Client: What is the target, and where does the binder sit?

Consultant: It is SH3 and cysteine-rich domain-containing protein 3-like, from jawed vertebrates. The binder, a nanobody, sits on a largely hydrophobic set of strands bordered by loops and charged residues. Every structure and binding outcome here is computed, not measured.

Client: The target sequence is: GPQCSSPPPLFRQGKIGEKIGYFPPNFIIRVRAGERVHKVTRSFVGNREIGQITLKKDQIVVQKGEEVNGYVKVYTGRKVGLFPVGFLQEI

The starting nanobody is: QVQLQESGGGLVQAGGSLRLSCAASGRTDSIQVTAWFRQTPGKEREFVAAILSRGDVTLYADSVKGRLTISRGNAKNTVSLQMNVLKPDDTAVYYCAASGRIRLKSLDYWGQGTQVTVSS

The two are predicted to dock like this:
Amino acid sequence: GPQCSSPPPLFRQGKIGEKIGYFPPNFIIRVRAGERVHKVTRSFVGNREIGQITLKKDQIVVQKGEEVNGYVKVYTGRKVGLFPVGFLQEI
Amino acid sequence: QVQLQESGGGLVQAGGSLRLSCAASGRTDSIQVTAWFRQTPGKEREFVAAILSRGDVTLYADSVKGRLTISRGNAKNTVSLQMNVLKPDDTAVYYCAASGRIRLKSLDYWGQGTQVTVSS
Repeated sequence: GPQCSSPPPLFRQGKIGEKIGYFPPNFIIRVRAGERVHKVTRSFVGNREIGQITLKKDQIVVQKGEEVNGYVKVYTGRKVGLFPVGFLQEI
Repeated sequence: QVQLQESGGGLVQAGGSLRLSCAASGRTDSIQVTAWFRQTPGKEREFVAAILSRGDVTLYADSVKGRLTISRGNAKNTVSLQMNVLKPDDTAVYYCAASGRIRLKSLDYWGQGTQVTVSS
């Protein structure tokens, strides 16, 4: 692991397009009391113009607030955005 | 079947540190999540931290504010909880729990708990 403390999520080993392998950043997710945690069951490409977030199957997210019109705000440990509630499974 | 055994609890002064360990035995290859919970008398058990076997995802209750760190231990099939800058409010029985499915509720396997007491 990184020295002394984990690097910020914005630092990556190797850049996209470099010959050296790509490693995703460590994901540390904070969960407030009473918040629900979900696994993404289906990948979805969100429309950023309306605040939707793109997530892949098996990502872990925290629900922020309640569903409105089939979407719910989710937090990935880095980003927040709207995601279809039907593509989430509470864990 | 999976068996879990916690260790490392004890009495410590406020501001001090403890490291809890959770050793798993049995069908440990089936474990997909290991988590720590804590409980004080008269209160419901609360989530502290979890580590998923796939990827590098860790989850923490916001109440621990970066003072607690869950990680895989050096010993095989061990998960550790490093606890720093301890406060009297951290006093509780700490339980290790695990499941063969990715979930944080209704976990399948539980240790017997280890007492952590933080004096002022």

How do they meet?

Consultant: Numbering runs sequentially along each chain, without an antibody scheme. Binder Thr58, Tyr60 and Asp62 form backbone hydrogen bonds along target Phe27, Ile29 and Val31. The binder's CDR2 loop also covers target Val37 and Ile60, while CDR3 meets target Glu90 and Ile91. Each design changes the parent, the best binder so far.

Client: Is the interaction likely to be reinforced by Ser53 to Trp, Arg54 to Lys, Thr58 to Leu and Lys105 to Arg?

Consultant: Yes, it is predicted to be reinforced, and this becomes the parent. Leu58 keeps threonine's backbone bonds and adds packing against target Asn26 and Ile28, plausibly burying more surface. Arg105 trades a salt bridge with target Glu90 for packing there and a hydrogen bond to target Ile91's backbone. Lys54 grazes target Asp58, and Trp53 finds no lasting partner. No single change can take the credit.

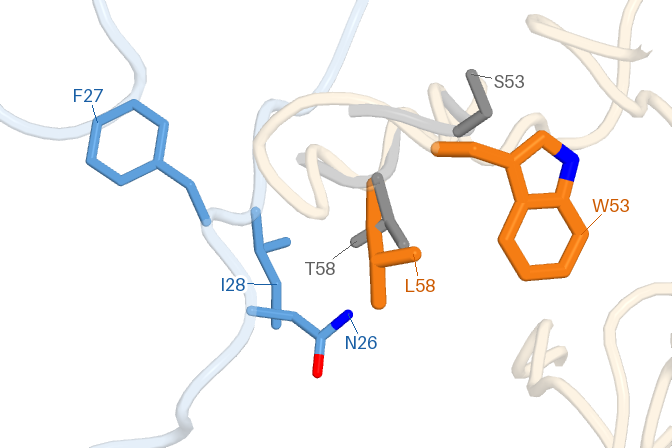
Thr58 to Leu and Ser53 to Trp, with old side chains gray, new ones orange, and target Asn26, Phe27 and Ile28 blue. In every panel, a dashed line is a polar contact in that particular model; the text follows the consensus of the predictions, so the two can differ.

Client: Does Arg103 to Met sacrifice predicted binding strength?

Consultant: No, predicted strength is preserved, and the parent stays. Both side chains rest against target Ile91, suggesting the charge is dispensable.

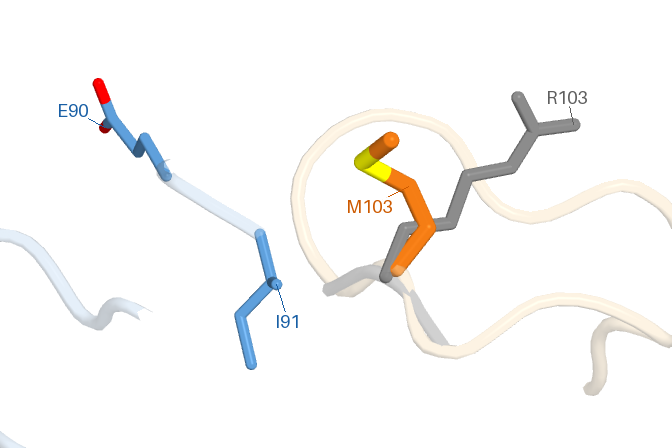
Arg103 to Met, with target Glu90 and Ile91.

Client: Does Asp56 to Leu cost us any modelled binding?

Consultant: No cost; modelled binding holds, and the parent stays. Leu56 keeps the backbone bond to target Phe27 but packs against target Arg12 instead of Asn26. The binder shifts, bringing Trp53 onto target Lys39 and Ile60 and taking Val57 off target Ile29, so gains may offset losses.

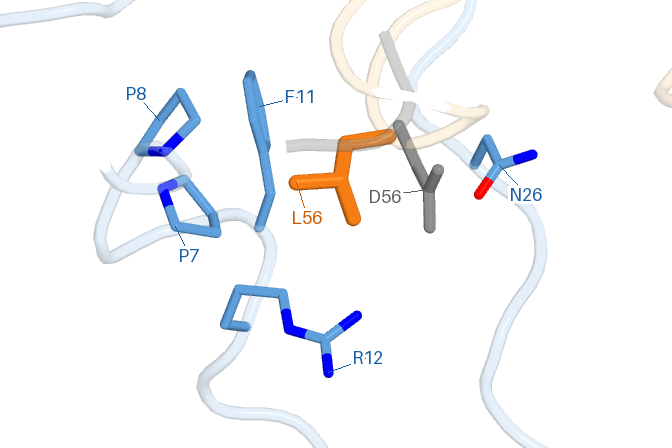
Asp56 to Leu, with target Phe11, Arg12 and Asn26.

Client: True or false: Val57 to Ala with Leu104 to Asn would boost predicted affinity.

Consultant: False; predicted affinity drops sharply, and no reliable pose emerges. In the parent, Val57 covers target Ile29 and Ile60, and Leu104 covers target Val37 and Ile91. Shrinking one and making the other polar probably strips away hydrophobic packing.

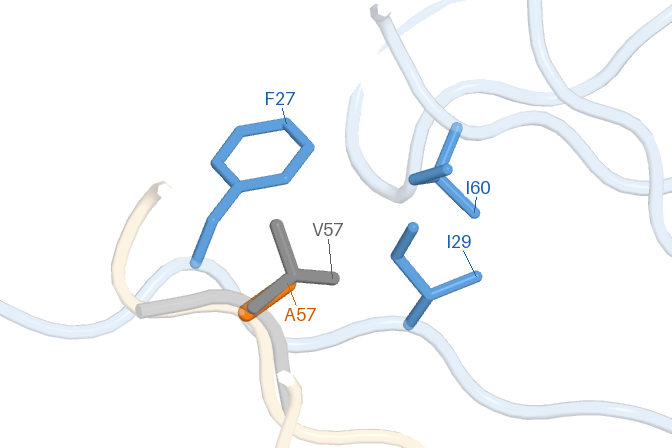
Val57 to Ala, overlaid on the parent's pose, with target Phe27, Ile29 and Ile60.

Client: Is the interaction likely to be reinforced by Asp56 to Gln?

Consultant: No, it is predicted to be badly undermined. Gln56 loses aspartate's packing against target Asn26 and backbone bond to target Phe27. The binder moves, and its Leu52, Val57 and Leu58 each lose a contact. Why glutamine does this when leucine is tolerated is unclear.

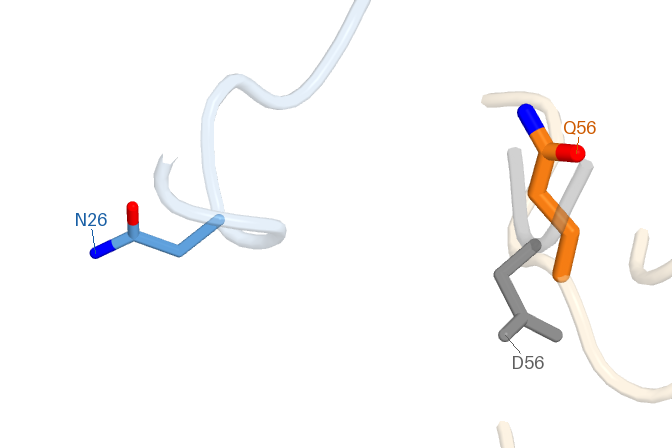
Asp56 to Gln, with target Asn26.

Client: Does Ile102 to Trp sacrifice computed binding strength?

Consultant: Yes, computed strength falls. Isoleucine touches target Ile91, while tryptophan also reaches target Lys39 and Ile60. The contacts don't explain the loss; touching more residues need not mean fitting better.

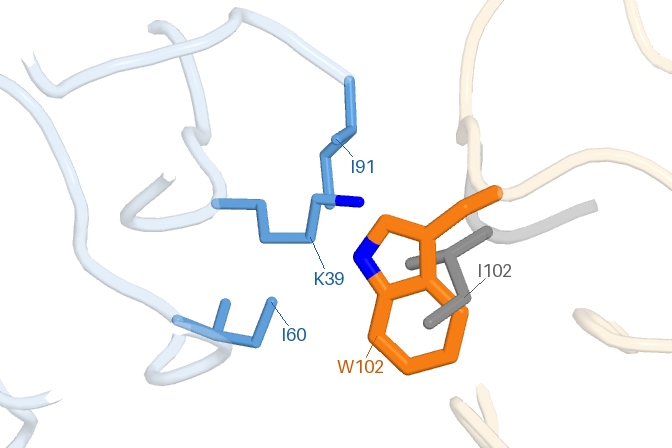
Ile102 to Trp, with target Lys39, Ile60 and Ile91.

Client: Do Arg105 to Phe and Ser106 to Gly cost us any predicted binding?

Consultant: Yes, predicted binding weakens. Phe105 still lies against target Glu90 and Ile91, but its ring cannot supply arginine's hydrogen bond. Binder position 106 has no steady contact either way, though glycine could loosen the loop.

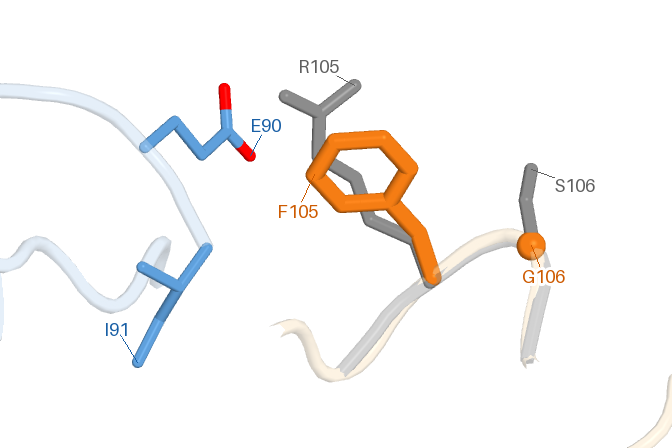
Arg105 to Phe and Ser106 to Gly, with target Glu90 and Ile91.

Client: True or false: Leu59 to Ser would raise expected affinity.

Consultant: False; expected affinity plunges, leaving no dependable pose. Leu59 sits against target Ile29 and Val37, and small, polar serine probably cannot cover that greasy patch. As a lone change, this shows the position matters.

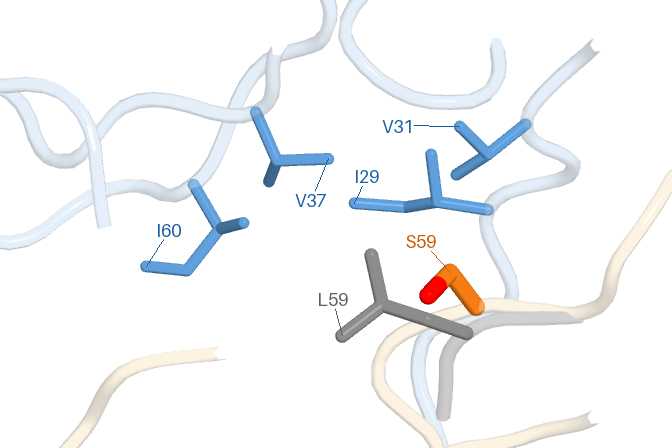
Leu59 to Ser, overlaid on the parent's pose, with target Ile29, Val31 and Val37.

Client: Is the interaction likely to be reinforced by changing Asp56, Leu58 and Leu59 to Trp, and Leu104 to Glu?

Consultant: No, it is predicted to be severely undermined, with no convincing placement. Three bulky rings may crowd the pairing along target Phe27 to Ile29, while Glu104 brings charge where leucine meets hydrophobic target Val37 and Ile91.

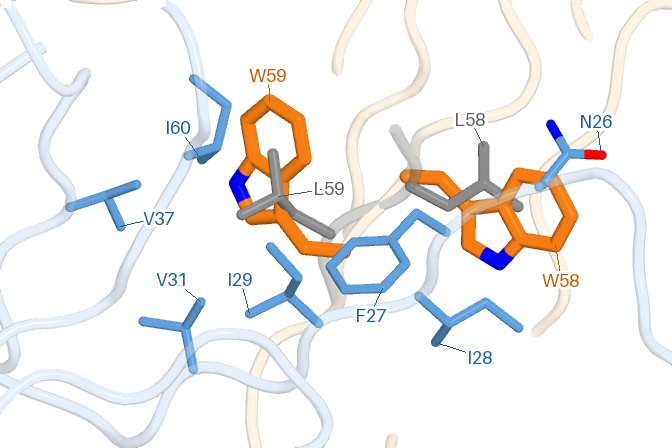
Leu58 to Trp and Leu59 to Trp, overlaid on the parent's pose, with target Asn26 to Ile29.

Client: Do Leu59 to Phe and Arg103 to Val sacrifice modelled strength?

Consultant: Yes, modelled strength falls steeply, and the pose is uncertain. Phenylalanine may fit poorly in leucine's place by target Ile29 and Val37, or valine may fall short of target Ile91. This design cannot separate the two.

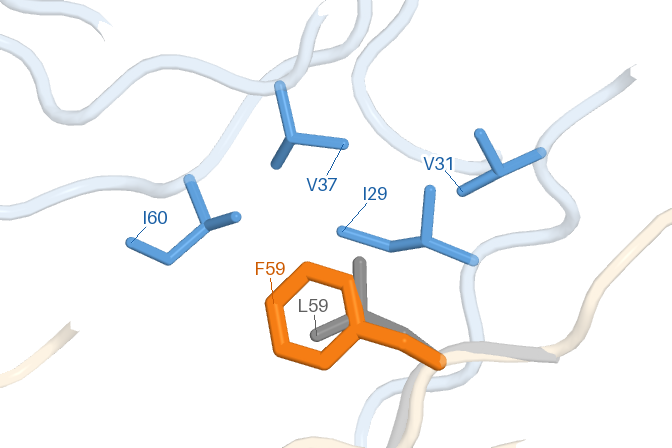
Leu59 to Phe, overlaid on the parent's pose, with target Ile29 and Val37.

Client: Do Leu104 to Phe and Arg105 to His cost us any computed binding?

Consultant: Yes, much computed binding is lost. Phe104 keeps leucine's partners, but the shorter His105 drops the hydrogen bond to target Ile91. The binder also shifts, pulling Leu58 off target Asn26. Either loss could contribute.

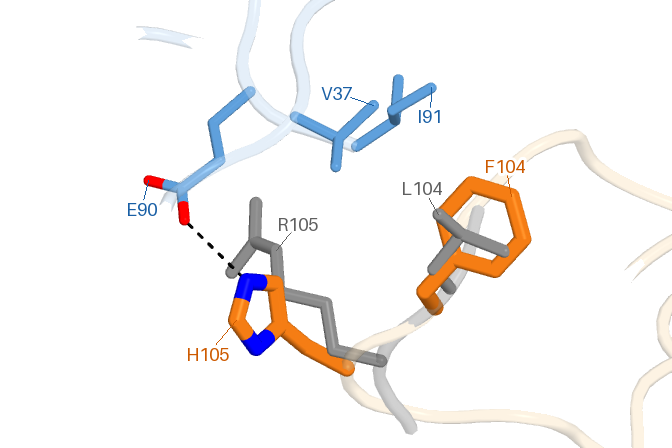
Leu104 to Phe and Arg105 to His, with target Val37, Glu90 and Ile91.

Client: True or false: Gly55 to Gln would boost predicted affinity.

Consultant: True, predicted affinity goes up, and this becomes the parent. Glycine has no steady contact, whereas glutamine reaches target Ile60, probably extending the packed surface. In the adjusted pose, binder Arg105 also forms a salt bridge with target Glu90 and a hydrogen bond to its backbone.

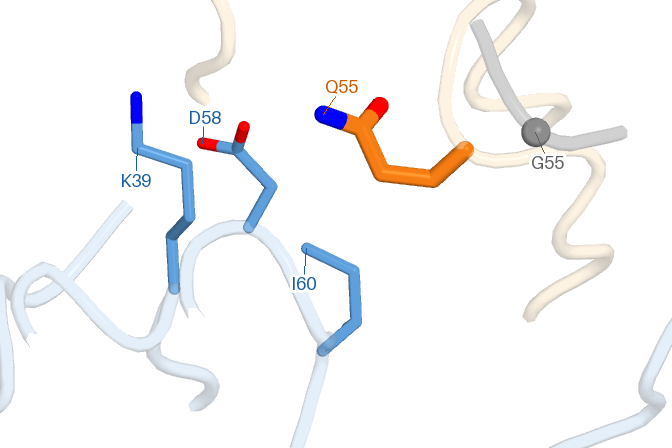
Gly55 to Gln, with target Lys39, Asp58 and Ile60.

Client: Is the interaction likely to be reinforced by Leu52 to Phe, Trp53 to Leu, Gln55 to Leu and Leu59 to Val?

Consultant: No, it is predicted to be greatly undermined. Phe52 and Leu55 keep contact with target Ile60, but Leu53 loses tryptophan's contact with target Gln3. Val59 only brushes target Ile29 and Val31, so it may be too short.

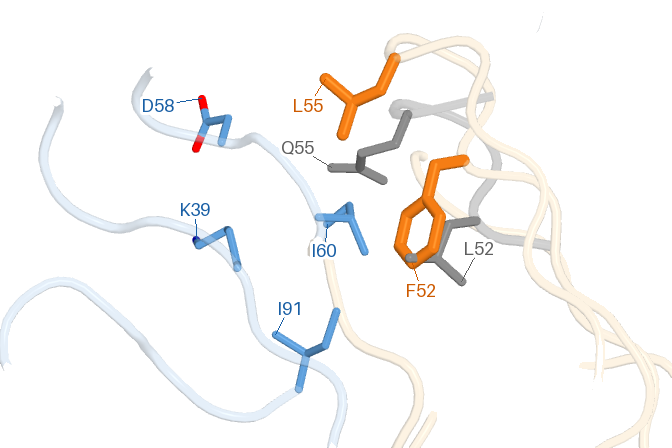
Gln55 to Leu and Leu52 to Phe, with target Ile60 and Ile91.

Client: Do Leu52 to His, Gln55 to Tyr, Leu104 to Arg and Arg105 to Gly sacrifice expected strength?

Consultant: Yes, expected strength drops heavily, with no trustworthy pose. Polar groups replace the leucines covering target Ile60, Val37 and Ile91, and glycine cannot form a salt bridge with target Glu90. Both loops probably suffer.

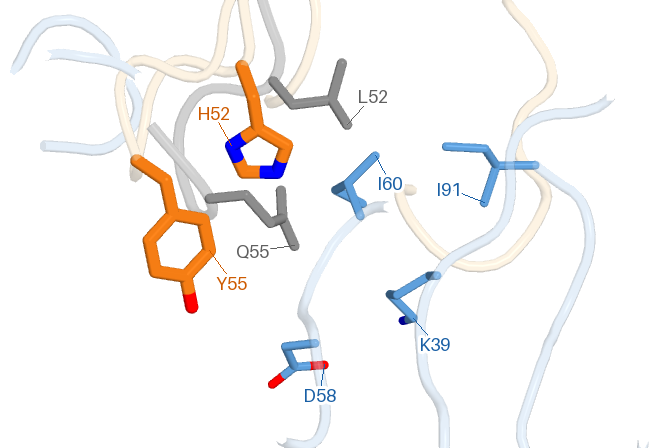
Gln55 to Tyr and Leu52 to His, overlaid on the parent's pose, with target Ile60 and Ile91.

Client: Does Asp56 to Gly cost us any predicted binding?

Consultant: No cost; predicted binding holds, and the parent stays. Glycine only skims target Asn26 and Phe27, aspartate's partners, suggesting the acidic side chain contributes little.

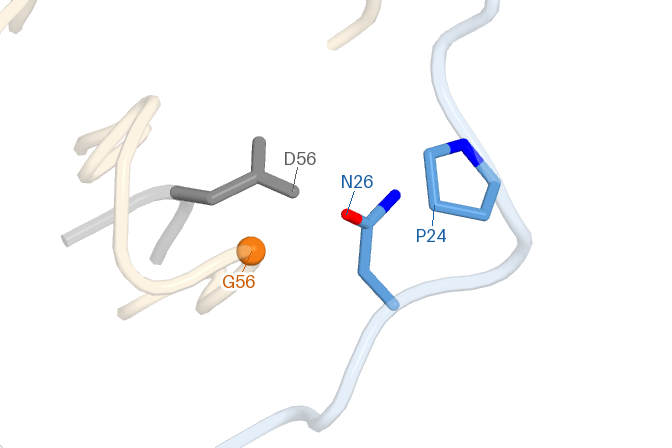
Asp56 to Gly, with target Pro24 and Asn26.

Client: True or false: Arg103 to Met with Arg105 to Phe would raise computed affinity.

Consultant: False; computed affinity goes far down. Both new residues merely graze target Ile91, and Arg105's salt bridge and hydrogen bonds vanish. Met103 alone is tolerated in an earlier parent, making Phe105 the likelier cause.

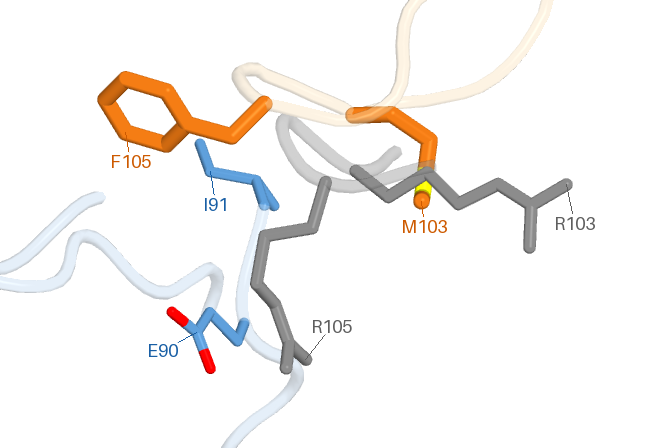
Arg105 to Phe and Arg103 to Met, with target Glu90 and Ile91.

Client: Is the interaction likely to be reinforced by Asp56 to Arg, Val57 to Arg, Leu59 to Val and Leu104 to Ile?

Consultant: No, it is predicted to be strongly undermined. Arg56 reaches target Phe23, Arg57 bonds to target Asn26's backbone, and Ile104 keeps leucine's partners. However, binder positions 57 and 59 lose their packing against target Ile29, which may outweigh the additions.

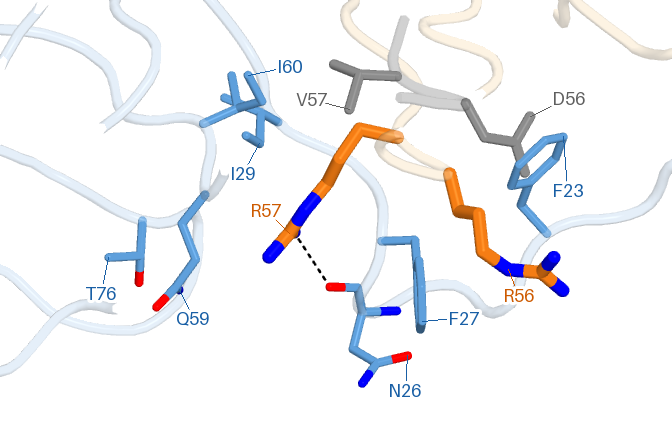
Val57 to Arg and Asp56 to Arg, with target Phe23, Asn26, Phe27 and Ile29.

Client: Do Asp56 to Ser and Leu107 to Pro sacrifice modelled strength?

Consultant: No, modelled strength improves, and this becomes the parent. Ser56 keeps the backbone bond to target Phe27 and packs against target Phe11 instead of Asn26. As the pose shifts, binder Ile102 gains target Lys39, though other CDR3 contacts lapse. Neither residue at binder position 107 holds a contact, but proline might stiffen the loop. Either change could be responsible.

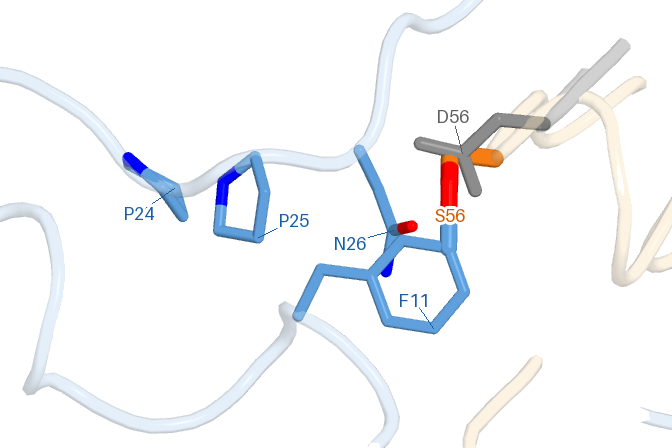
Asp56 to Ser, with target Phe11 and Asn26.

Client: Do Ser56 to Arg and Leu59 to Phe cost us any predicted binding?

Consultant: Yes, predicted binding is far weaker. Arg56 gains target Phe23, Pro25 and Asn26 but loses the backbone bond to target Phe27. Phe59 touches more than leucine does, yet binder Val57 leaves target Ile60 and binder Leu58 leaves target Asn26. The added bulk may push the loop out of place.

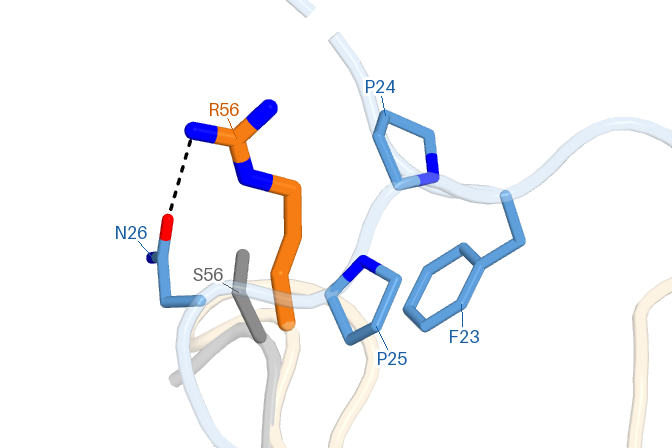
Ser56 to Arg, with target Phe23, Pro25 and Asn26.

Client: Which design comes out best?

Consultant: The one carrying Trp53, Lys54, Gln55, Ser56, Leu58, Arg105 and Pro107, which is predicted to bind far better than the start. Its sequence is: QVQLQESGGGLVQAGGSLRLSCAASGRTDSIQVTAWFRQTPGKEREFVAAILWKQSVLLYADSVKGRLTISRGNAKNTVSLQMNVLKPDDTAVYYCAASGRIRLRSPDYWGQGTQVTVSS

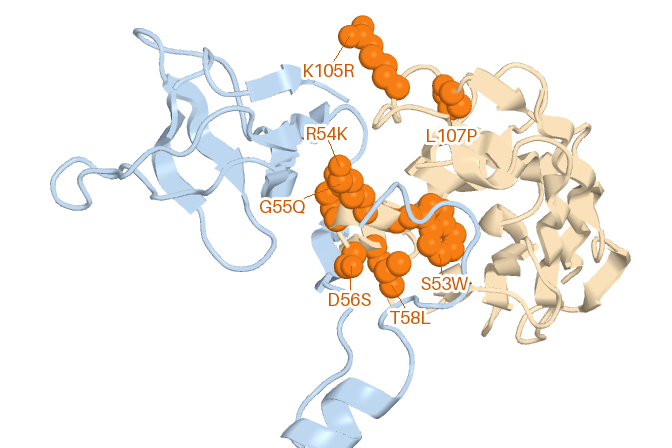
The final complex, with the target pale blue, the binder pale orange and side chains differing from the start as orange spheres.

Client: What does this target want from a binder?

Consultant: The predictions favor backbone pairing from binder positions 56, 58, 60 and 62 to target Phe27, Ile29 and Val31, surrounded by medium-sized hydrophobic side chains. Binder Leu52, Val57, Leu58 and Leu59 cover target Ile28, Ile29 and Ile60, while binder Ile102 and Leu104 cover target Ile91. They also favor Gln55 reaching target Ile60, and Arg105 offering charge and hydrogen bonds near target Glu90. Binder position 56 accepts serine, aspartate, glycine or leucine.

In the binder, they disfavor Gln56, Ser59 and Trp102 individually. Combined changes also warn, less conclusively, against resizing Leu59, making position 104 polar or replacing Arg105 with an uncharged residue.